Scientist: The target is a ubiquitin family protein from Ancylostomatidae, possibly a single domain of it: MSDVDDEGVPNISLKVKTTTAAYDVEVKENATVSDVKDVLVTKLNNVEKSLLCLIFSGKILKDHEKLQAHNIGDGMALHLVVRQGQQNRPSQANTTAPSQNTNNSTSNSSQPTVNVTFT

The starting binder is a nanobody: QVQLVESGGGLVQPGGSLRLSCAASGFTVSNYAMGWFRQDPGKEREFVAALLNPYGARAYADSVKGRFTISRDNAKNTLYLQMNNPKPEDTAVYYCARSRERRGYLRYYDIGYWGQGTQVTVSS

Predicted starting complex, target first:
């Protein structure tokens, strides 16, 4: 019946903590950071995935990385920071001189206005 | 054309069990994030459980974790919600939902398709 784990890969249970809440996340042990973020977006329901930052042992985890590569396993905790998109730290392809950058993309994920509404 | 048809609702006693089914047509269930929401009269629909493509991760509302299990049968193109140890507060209309587009997550405002709903009543 439950053939979601088609390869027989075991699931692991993680605690994902913020300053205000904790979330239980179940993923395959061979999951990526991106898979964990997908569960979190689903549970939080009103955040943009790109604004989620997962931290383990002081390291910011990247979406493509496997949890196993960081020795993250069953029962362990991760920390979550949800960015507001107003963090204007130009790190690279930052705006070339123009004062206002509205190019190409309306919701440059500048920030999610987080409202939990179901209608 | 996409269609979701729920079944399996009804009256159940606390401590019993009930399995809801969502037969899908017009798409392959394993290609989309899908899940269950529930609704009391006069309230907004509340997230219950999701099965997230393509890697099969599952998400549950805290109120049902450990009691409800989401699963799917790809050969039958059907999504399930197994409700073990239901409580009176689980009484609601349960809706099957699919994301509008292929995504790895299921957000309420990204849902493009809903079933018609099936009533679950947990006697007190």
């Amino acid at each position: 019946m439950s053939d979601v784990d088609d390869e027989g890969v075991p699931n692991i249970s993680l605690k994902v903590k913020t300053t205000t809440a904790a979330y239980d996340v179940e993923v395959k042990e061979n999951a990526t950071v991106s898979d964990v973020k997908d569960v979190l977006v689903t549970k939080l329901n009103n955040v943009e995935k790109s604004l989620l930052c997962l931290i383990f042992s002081g390291k910011i985890l990247k979406d493509h990385e496997k949890l196993q590569a960081h020795n993250i396993g069953d029962g362990m905790a991760l920390h979550l920071v949800v960015r507001q998109g107003q963090q204007n730290r130009p790190s690279q392809a930052n705006t070339t001189a123009p004062s206002q950058n509205t190019n190409n993309s309306t919701s440059n994920s500048s920030q999610p206005t987080v409202n939990v509404t179901f209608t | 054309q996409v269609q979701l048809v729920e079944s399996g609702g009804g009256l159940v006693q606390p401590g019993g069990s009930l399995r809801l089914s969502c037969a899908a047509s017009g798409f392959t269930v394993s290609n989309y994030a899908m899940g269950w929401f529930r609704q009391d009269p006069g309230k907004e629909r509340e997230f219950v459980a999701a099965l997230l493509n393509p890697y099969g991760a599952r998400a549950y509302a805290d109120s049902v974790k450990g009691r409800f299990t989401i699963s799917r049968d790809n050969a039958k193109n059907t999504l399930y919600l197994q409700m073990n140890n239901p409580k009176p507060e689980d009484t609601a209309v349960y809706y099957c939902a699919r994301s509008r587009e292929r995504r790895g997550y299921l957000r309420y405002y990204d849902i493009g398709y809903w079933g018609q709903g099936t009533q679950v009543t947990v006697s007190s």

Where do they meet?

Colleague: Mainly along the target's helical stretch from Asp35 to Lys43 and the residues following it, up to Lys49. The binder uses CDR2, CDR3 and some framework, numbered sequentially along the chain. Every structure and binding effect here is inferred by computation, not observed.

Scientist: The first round changes the binder's leucine 106 to aspartate, in CDR3. Good or bad for binding?

Colleague: Very bad, by prediction. Leu106 makes a backbone hydrogen bond to the target's Thr42, while the aspartate variant has no reliable pose. Both residues have that backbone, so the side chain presumably matters too.

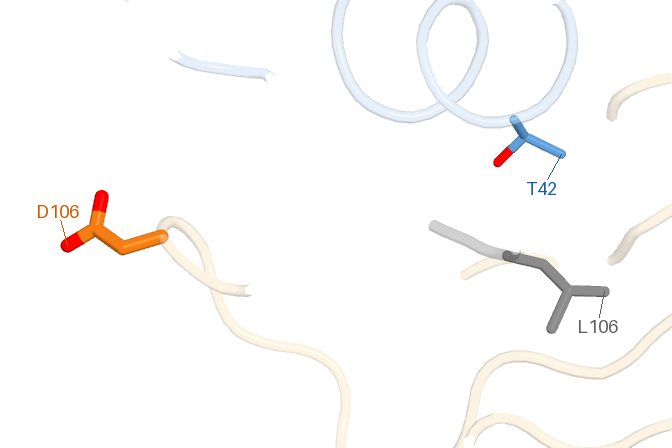
Leucine 106 to aspartate beside Thr42, overlaid on the earlier pose, with the old side chain gray, the new one orange and the target blue. Here and below, any dashes link polar atoms that lie close in one sampled model; only those that persist from model to model count as bonds in the text.

Scientist: Does tyrosine 108 to serine, also in CDR3, improve binding, or is it a liability?

Colleague: Neither; it's predicted to be neutral. Serine keeps the backbone hydrogen bond to the target's Asn45 and adds a second bond to it. The ring seems dispensable, but the working design keeps tyrosine.

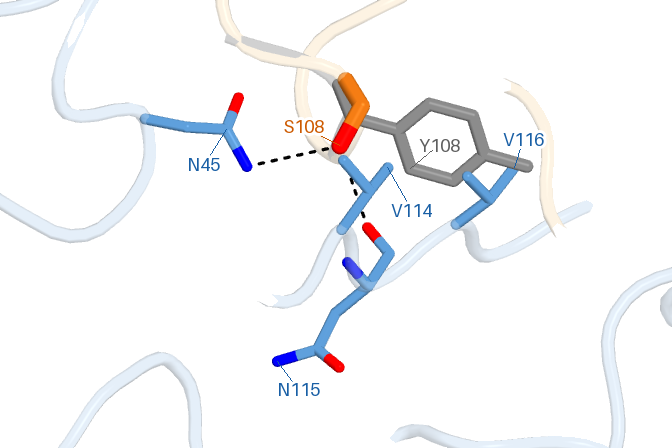
Tyrosine 108 to serine in the new pose, with the target's Asn45, Val114, Asn115 and Val116.

Scientist: In what direction, if any, would arginine 107 to isoleucine move binding?

Colleague: Downward, in the model. This CDR3 arginine rests against the target's Val41 and Asn45, hydrogen-bonds to the Val47 backbone and forms a salt bridge with Glu48. Isoleucine can supply neither polar interaction, which may be why no dependable pose emerges.

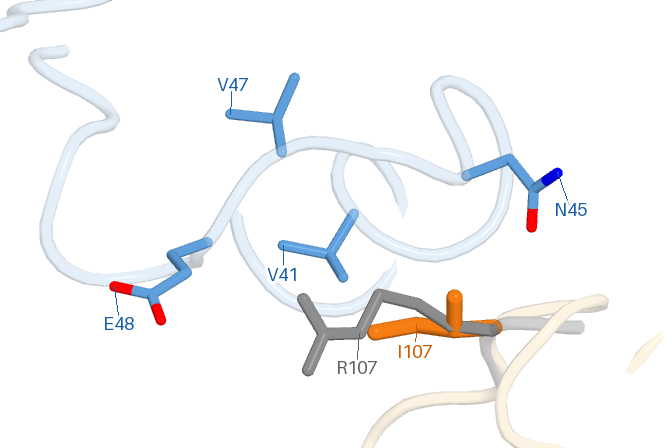
Arginine 107 to isoleucine, with the target's Val41, Asn45, Val47 and Glu48.

Scientist: Good or bad: alanine 59 to valine, in CDR2?

Colleague: Good, the prediction says. Alanine touches only the target's Thr42, whereas valine also reaches Val39 and Lys43. The pose shifts and the binder's Arg107 loses its bond to Val47, but fuller packing on the helix apparently outweighs that. Val59 joins the working design.

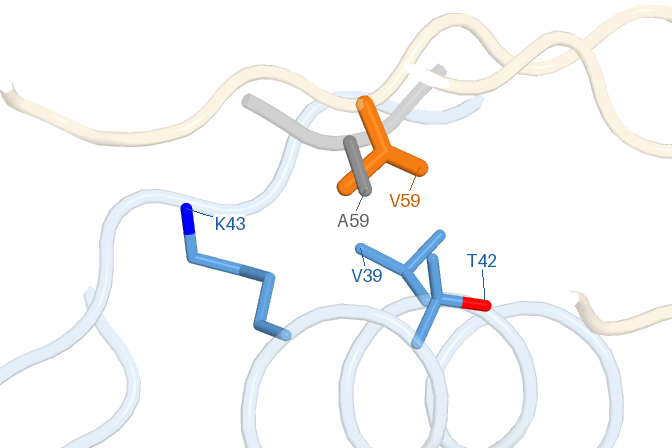
Alanine 59 to valine, with the target's Val39, Thr42 and Lys43.

Scientist: Is isoleucine 111 to leucine, in CDR3, an improvement or a liability?

Colleague: A predicted liability, so isoleucine stays. Neither residue has lasting contact with the target, and the binder's Arg107 even recovers its bond to Val47. The contacts don't explain the loss.

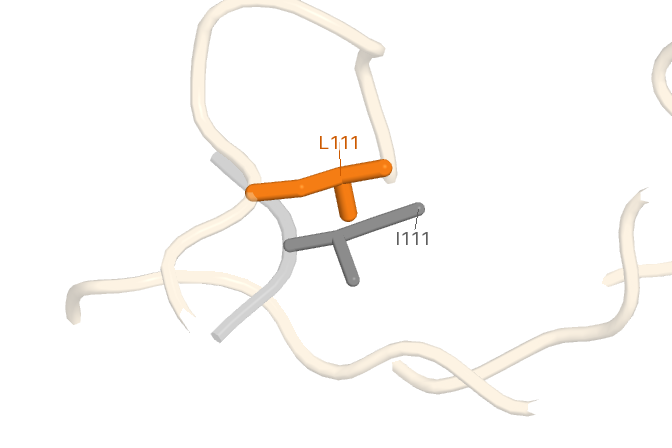
Isoleucine 111 to leucine, with no target residue near enough to draw.

Scientist: Which way would tyrosine 55 to tryptophan, in CDR2, move binding?

Colleague: Predicted binding stays about where it is. Tyrosine lies against the target's Asp35, while tryptophan only grazes Asp6 and Lys28. The larger ring seems to offer nothing extra and isn't adopted.

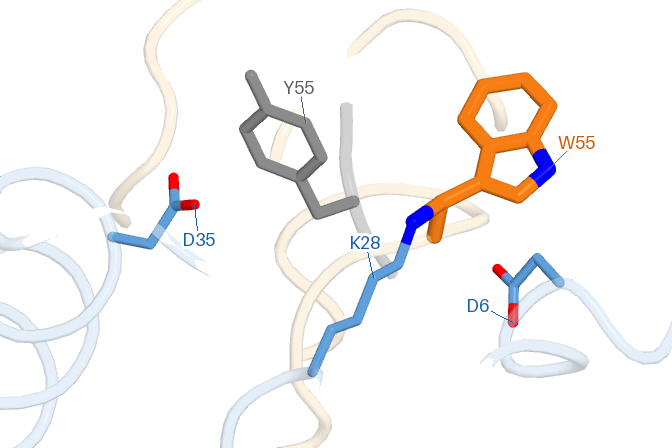
Tyrosine 55 to tryptophan, with the target's Asp6, Lys28 and Asp35.

Scientist: And tyrosine 55 to serine, good or bad?

Colleague: Very good, as computed. Serine still sits against Asp35, the pose adjusts, and the binder's Arg107 regains its bond to Val47. A small polar residue may settle beside that carboxylate more easily than either ring. Ser55 is carried forward with Val59.

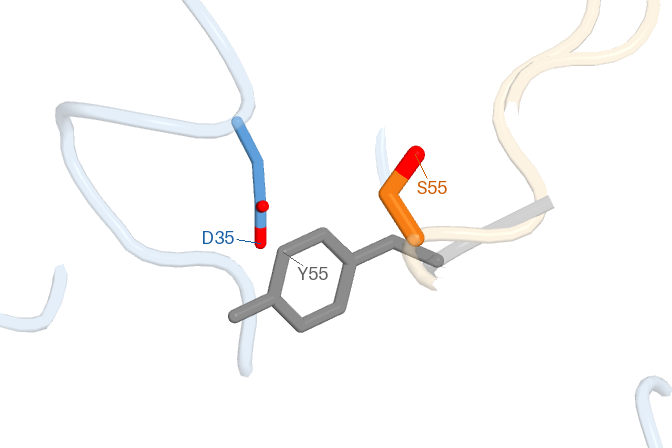
Tyrosine 55 to serine in the new pose, beside the target's Asp35.

Scientist: Does arginine 100 to tyrosine, in CDR3, help or hurt?

Colleague: Neither, in the model. Neither side chain holds a contact with the target, which fits the indifference to trading a charge for a ring. Arginine stays.

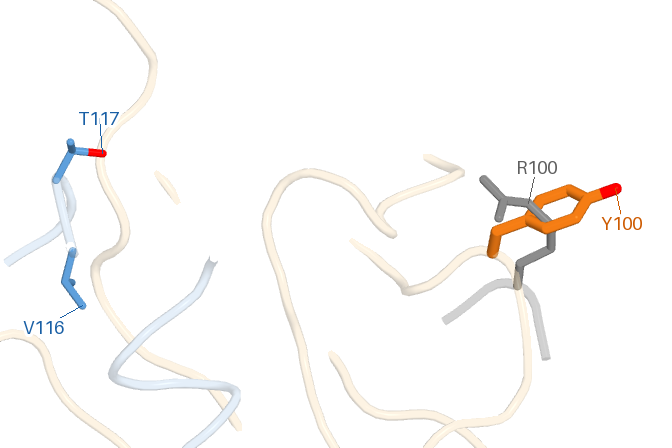
Arginine 100 to tyrosine, with the target's Val116 and Thr117.

Scientist: Where would leucine 106 to glutamine take binding?

Colleague: Sharply downward, by prediction. The binder adopts a different pose, and the backbone bond to the target's Thr42 disappears. Glutamine is uncharged, so aspartate's charge probably isn't the whole story at this position.

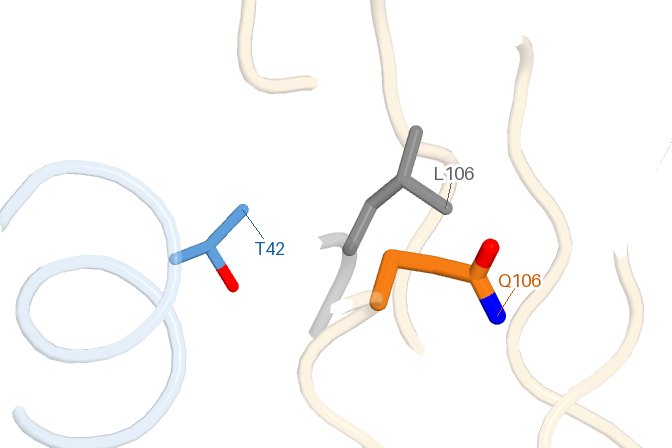
Leucine 106 to glutamine, with the target's Thr42.

Scientist: Good or bad for binding: leucine 106 to phenylalanine?

Colleague: Neither good nor bad, as modelled. The backbone bond to Thr42 survives. I infer that a bulky hydrophobic side chain holds the loop where that bond can form, as the polar replacements don't. The working design keeps leucine.

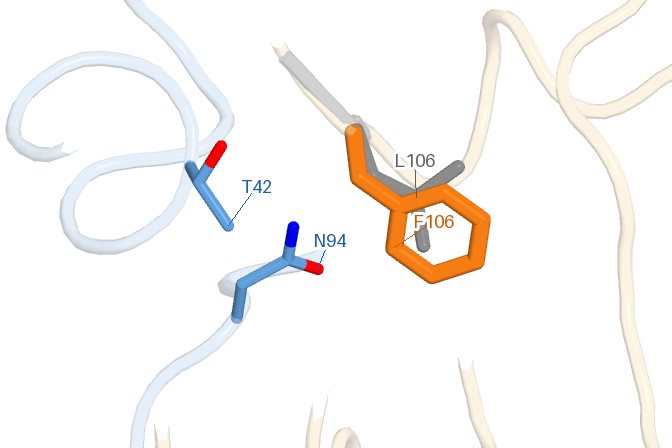
Leucine 106 to phenylalanine in the new pose, with the target's Thr42 and Asn94.

Scientist: Does leucine 52 to threonine, in CDR2, improve binding, or is it a liability?

Colleague: It's expected to be neutral. Leucine covers the target's Asp38, Val39 and Thr42, and the shorter threonine keeps the first two. Losing Thr42 here seems tolerable, but with no gain, leucine remains.

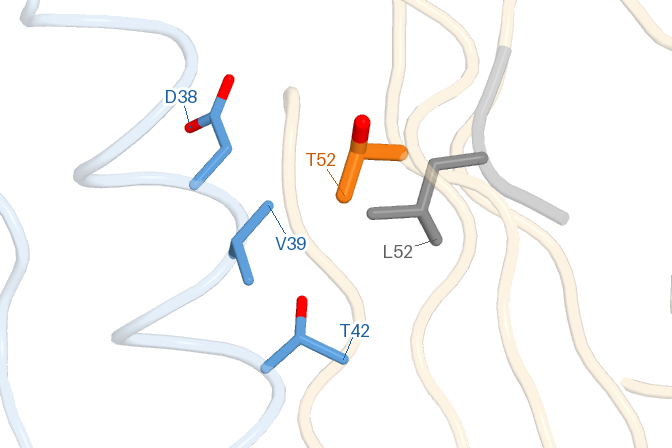
Leucine 52 to threonine, with the target's Asp38, Val39 and Thr42.

Scientist: In what direction would arginine 100 to glutamine, together with leucine 106 to serine, move binding?

Colleague: Far downward, the prediction says. Position 100 still makes no stable contact, and Ser106 merely brushes the target's Thr42, without the backbone bond. The binder's Arg107 and Tyr108 also lose their hold on Asn45. Earlier rounds make serine the likelier cause, though this pair can't separate the edits.

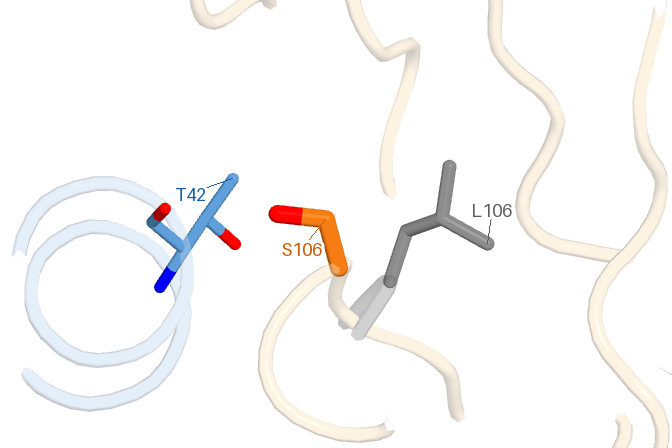
Leucine 106 to serine in the new pose, with the target's Thr42.

Scientist: Is leucine 52 to valine good or bad?

Colleague: Bad, as computed. Valine keeps the target's Asp38 and Thr42 but loses Val39. Leucine and threonine both touch Val39, so that contact may be the important one. Since threonine and valine are similar in size, shortening alone doesn't explain it.

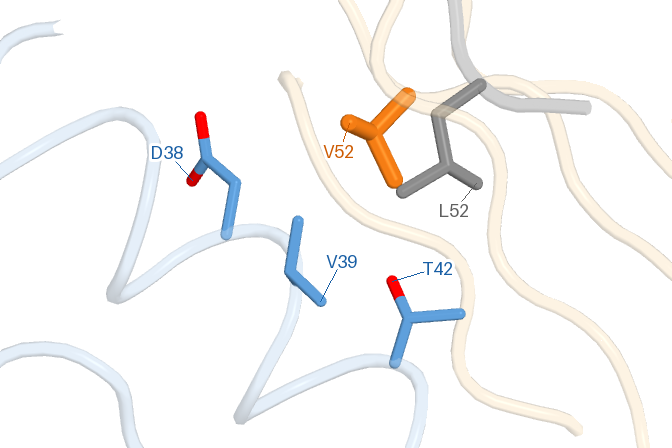
Leucine 52 to valine, with the target's Asp38, Val39 and Thr42.

Scientist: Do serine 99 to proline and arginine 103 to leucine, both in CDR3, together improve binding, or are they a liability?

Colleague: They improve predicted binding, and both enter the working design. Neither position has a persistent target contact before or after, so contacts give no explanation. Proline might stiffen the loop, or removing a charge might help, but neither edit can be credited alone.

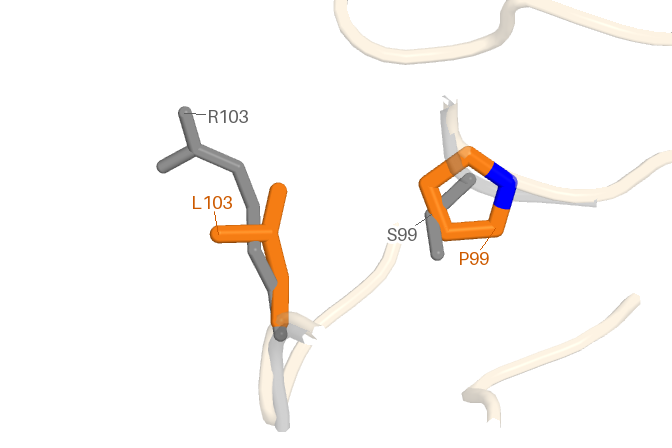
Serine 99 to proline and arginine 103 to leucine in the new pose, with no target residue near enough to draw.

Scientist: Which way would binding go with glycine 56 to asparagine in CDR2, plus tyrosine 105 to leucine in CDR3?

Colleague: Steeply downward, in the model. Asn56 gains only a glancing contact with the target's Lys28. Leu105 keeps Asp38 and Val41 but misses Lys49, which tyrosine reaches. The binder's Leu52 and Leu106 also lose their Thr42 contacts. Losing either the ring's reach or glycine's flexibility could unseat the loops.

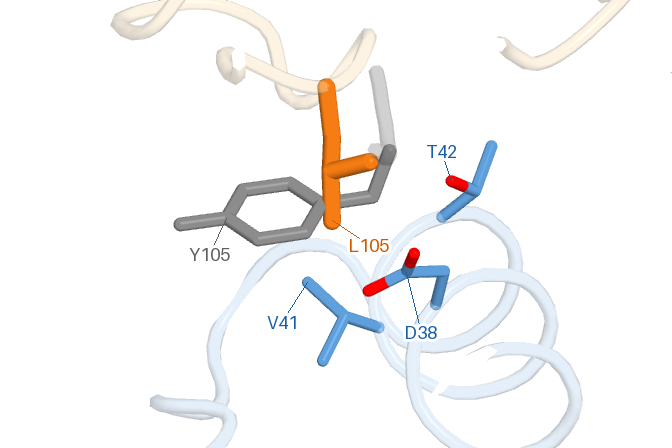
Tyrosine 105 to leucine in the new pose, with the target's Asp38, Val41 and Thr42.

Scientist: Good or bad: leucine 106 to glycine?

Colleague: Very bad, by prediction. No trustworthy pose remains in which to find the bond to the target's Thr42. Glycine removes the side chain and loosens the backbone, which fits a need for hydrophobic bulk here.

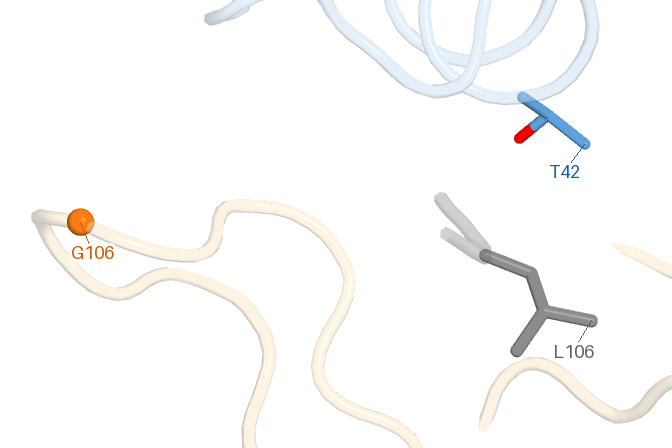
Leucine 106 to glycine, overlaid on the earlier pose, with the target's Thr42.

Scientist: Which design comes out best overall?

Colleague: The one carrying Ser55, Val59, Pro99 and Leu103: QVQLVESGGGLVQPGGSLRLSCAASGFTVSNYAMGWFRQDPGKEREFVAALLNPSGARVYADSVKGRFTISRDNAKNTLYLQMNNPKPEDTAVYYCARPRERLGYLRYYDIGYWGQGTQVTVSS

Its predicted binding is far better than the starting design's, and its interface is modelled with confidence.

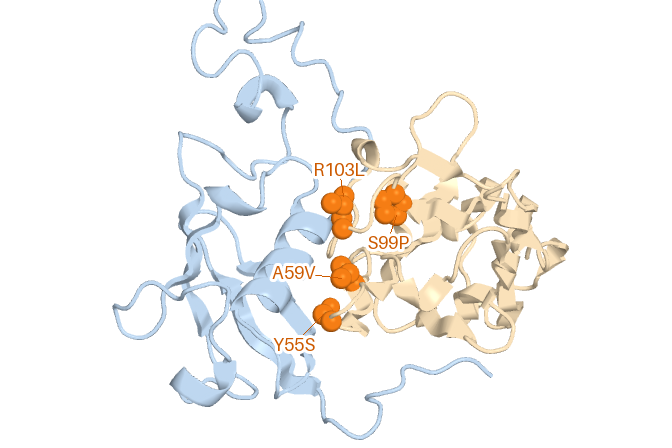
The whole final complex, with the target pale blue, the binder pale orange and the side chains that differ from the start as orange spheres.

Scientist: So what does this target want from a binder?

Colleague: The predictions favor close packing around the target's Thr42, which the binder's Phe47, Leu52, Val59 and Leu106 all contact. In CDR2, they prefer valine to alanine at 59, small polar serine at 55 beside Asp35, and leucine or threonine at 52, reaching Val39.

In CDR3, they favor leucine or phenylalanine at 106, supporting the backbone bond to Thr42, and arginine at 107, pairing with Glu48. Position 108 bonds to Asn45 through its backbone and accepts tyrosine or serine. Tyr105 with Gly56, and Pro99 with Leu103, are favored only as pairs.

They argue against polar residues or glycine at 106, isoleucine at 107, valine at 52, aromatic rings at 55 and leucine at 111.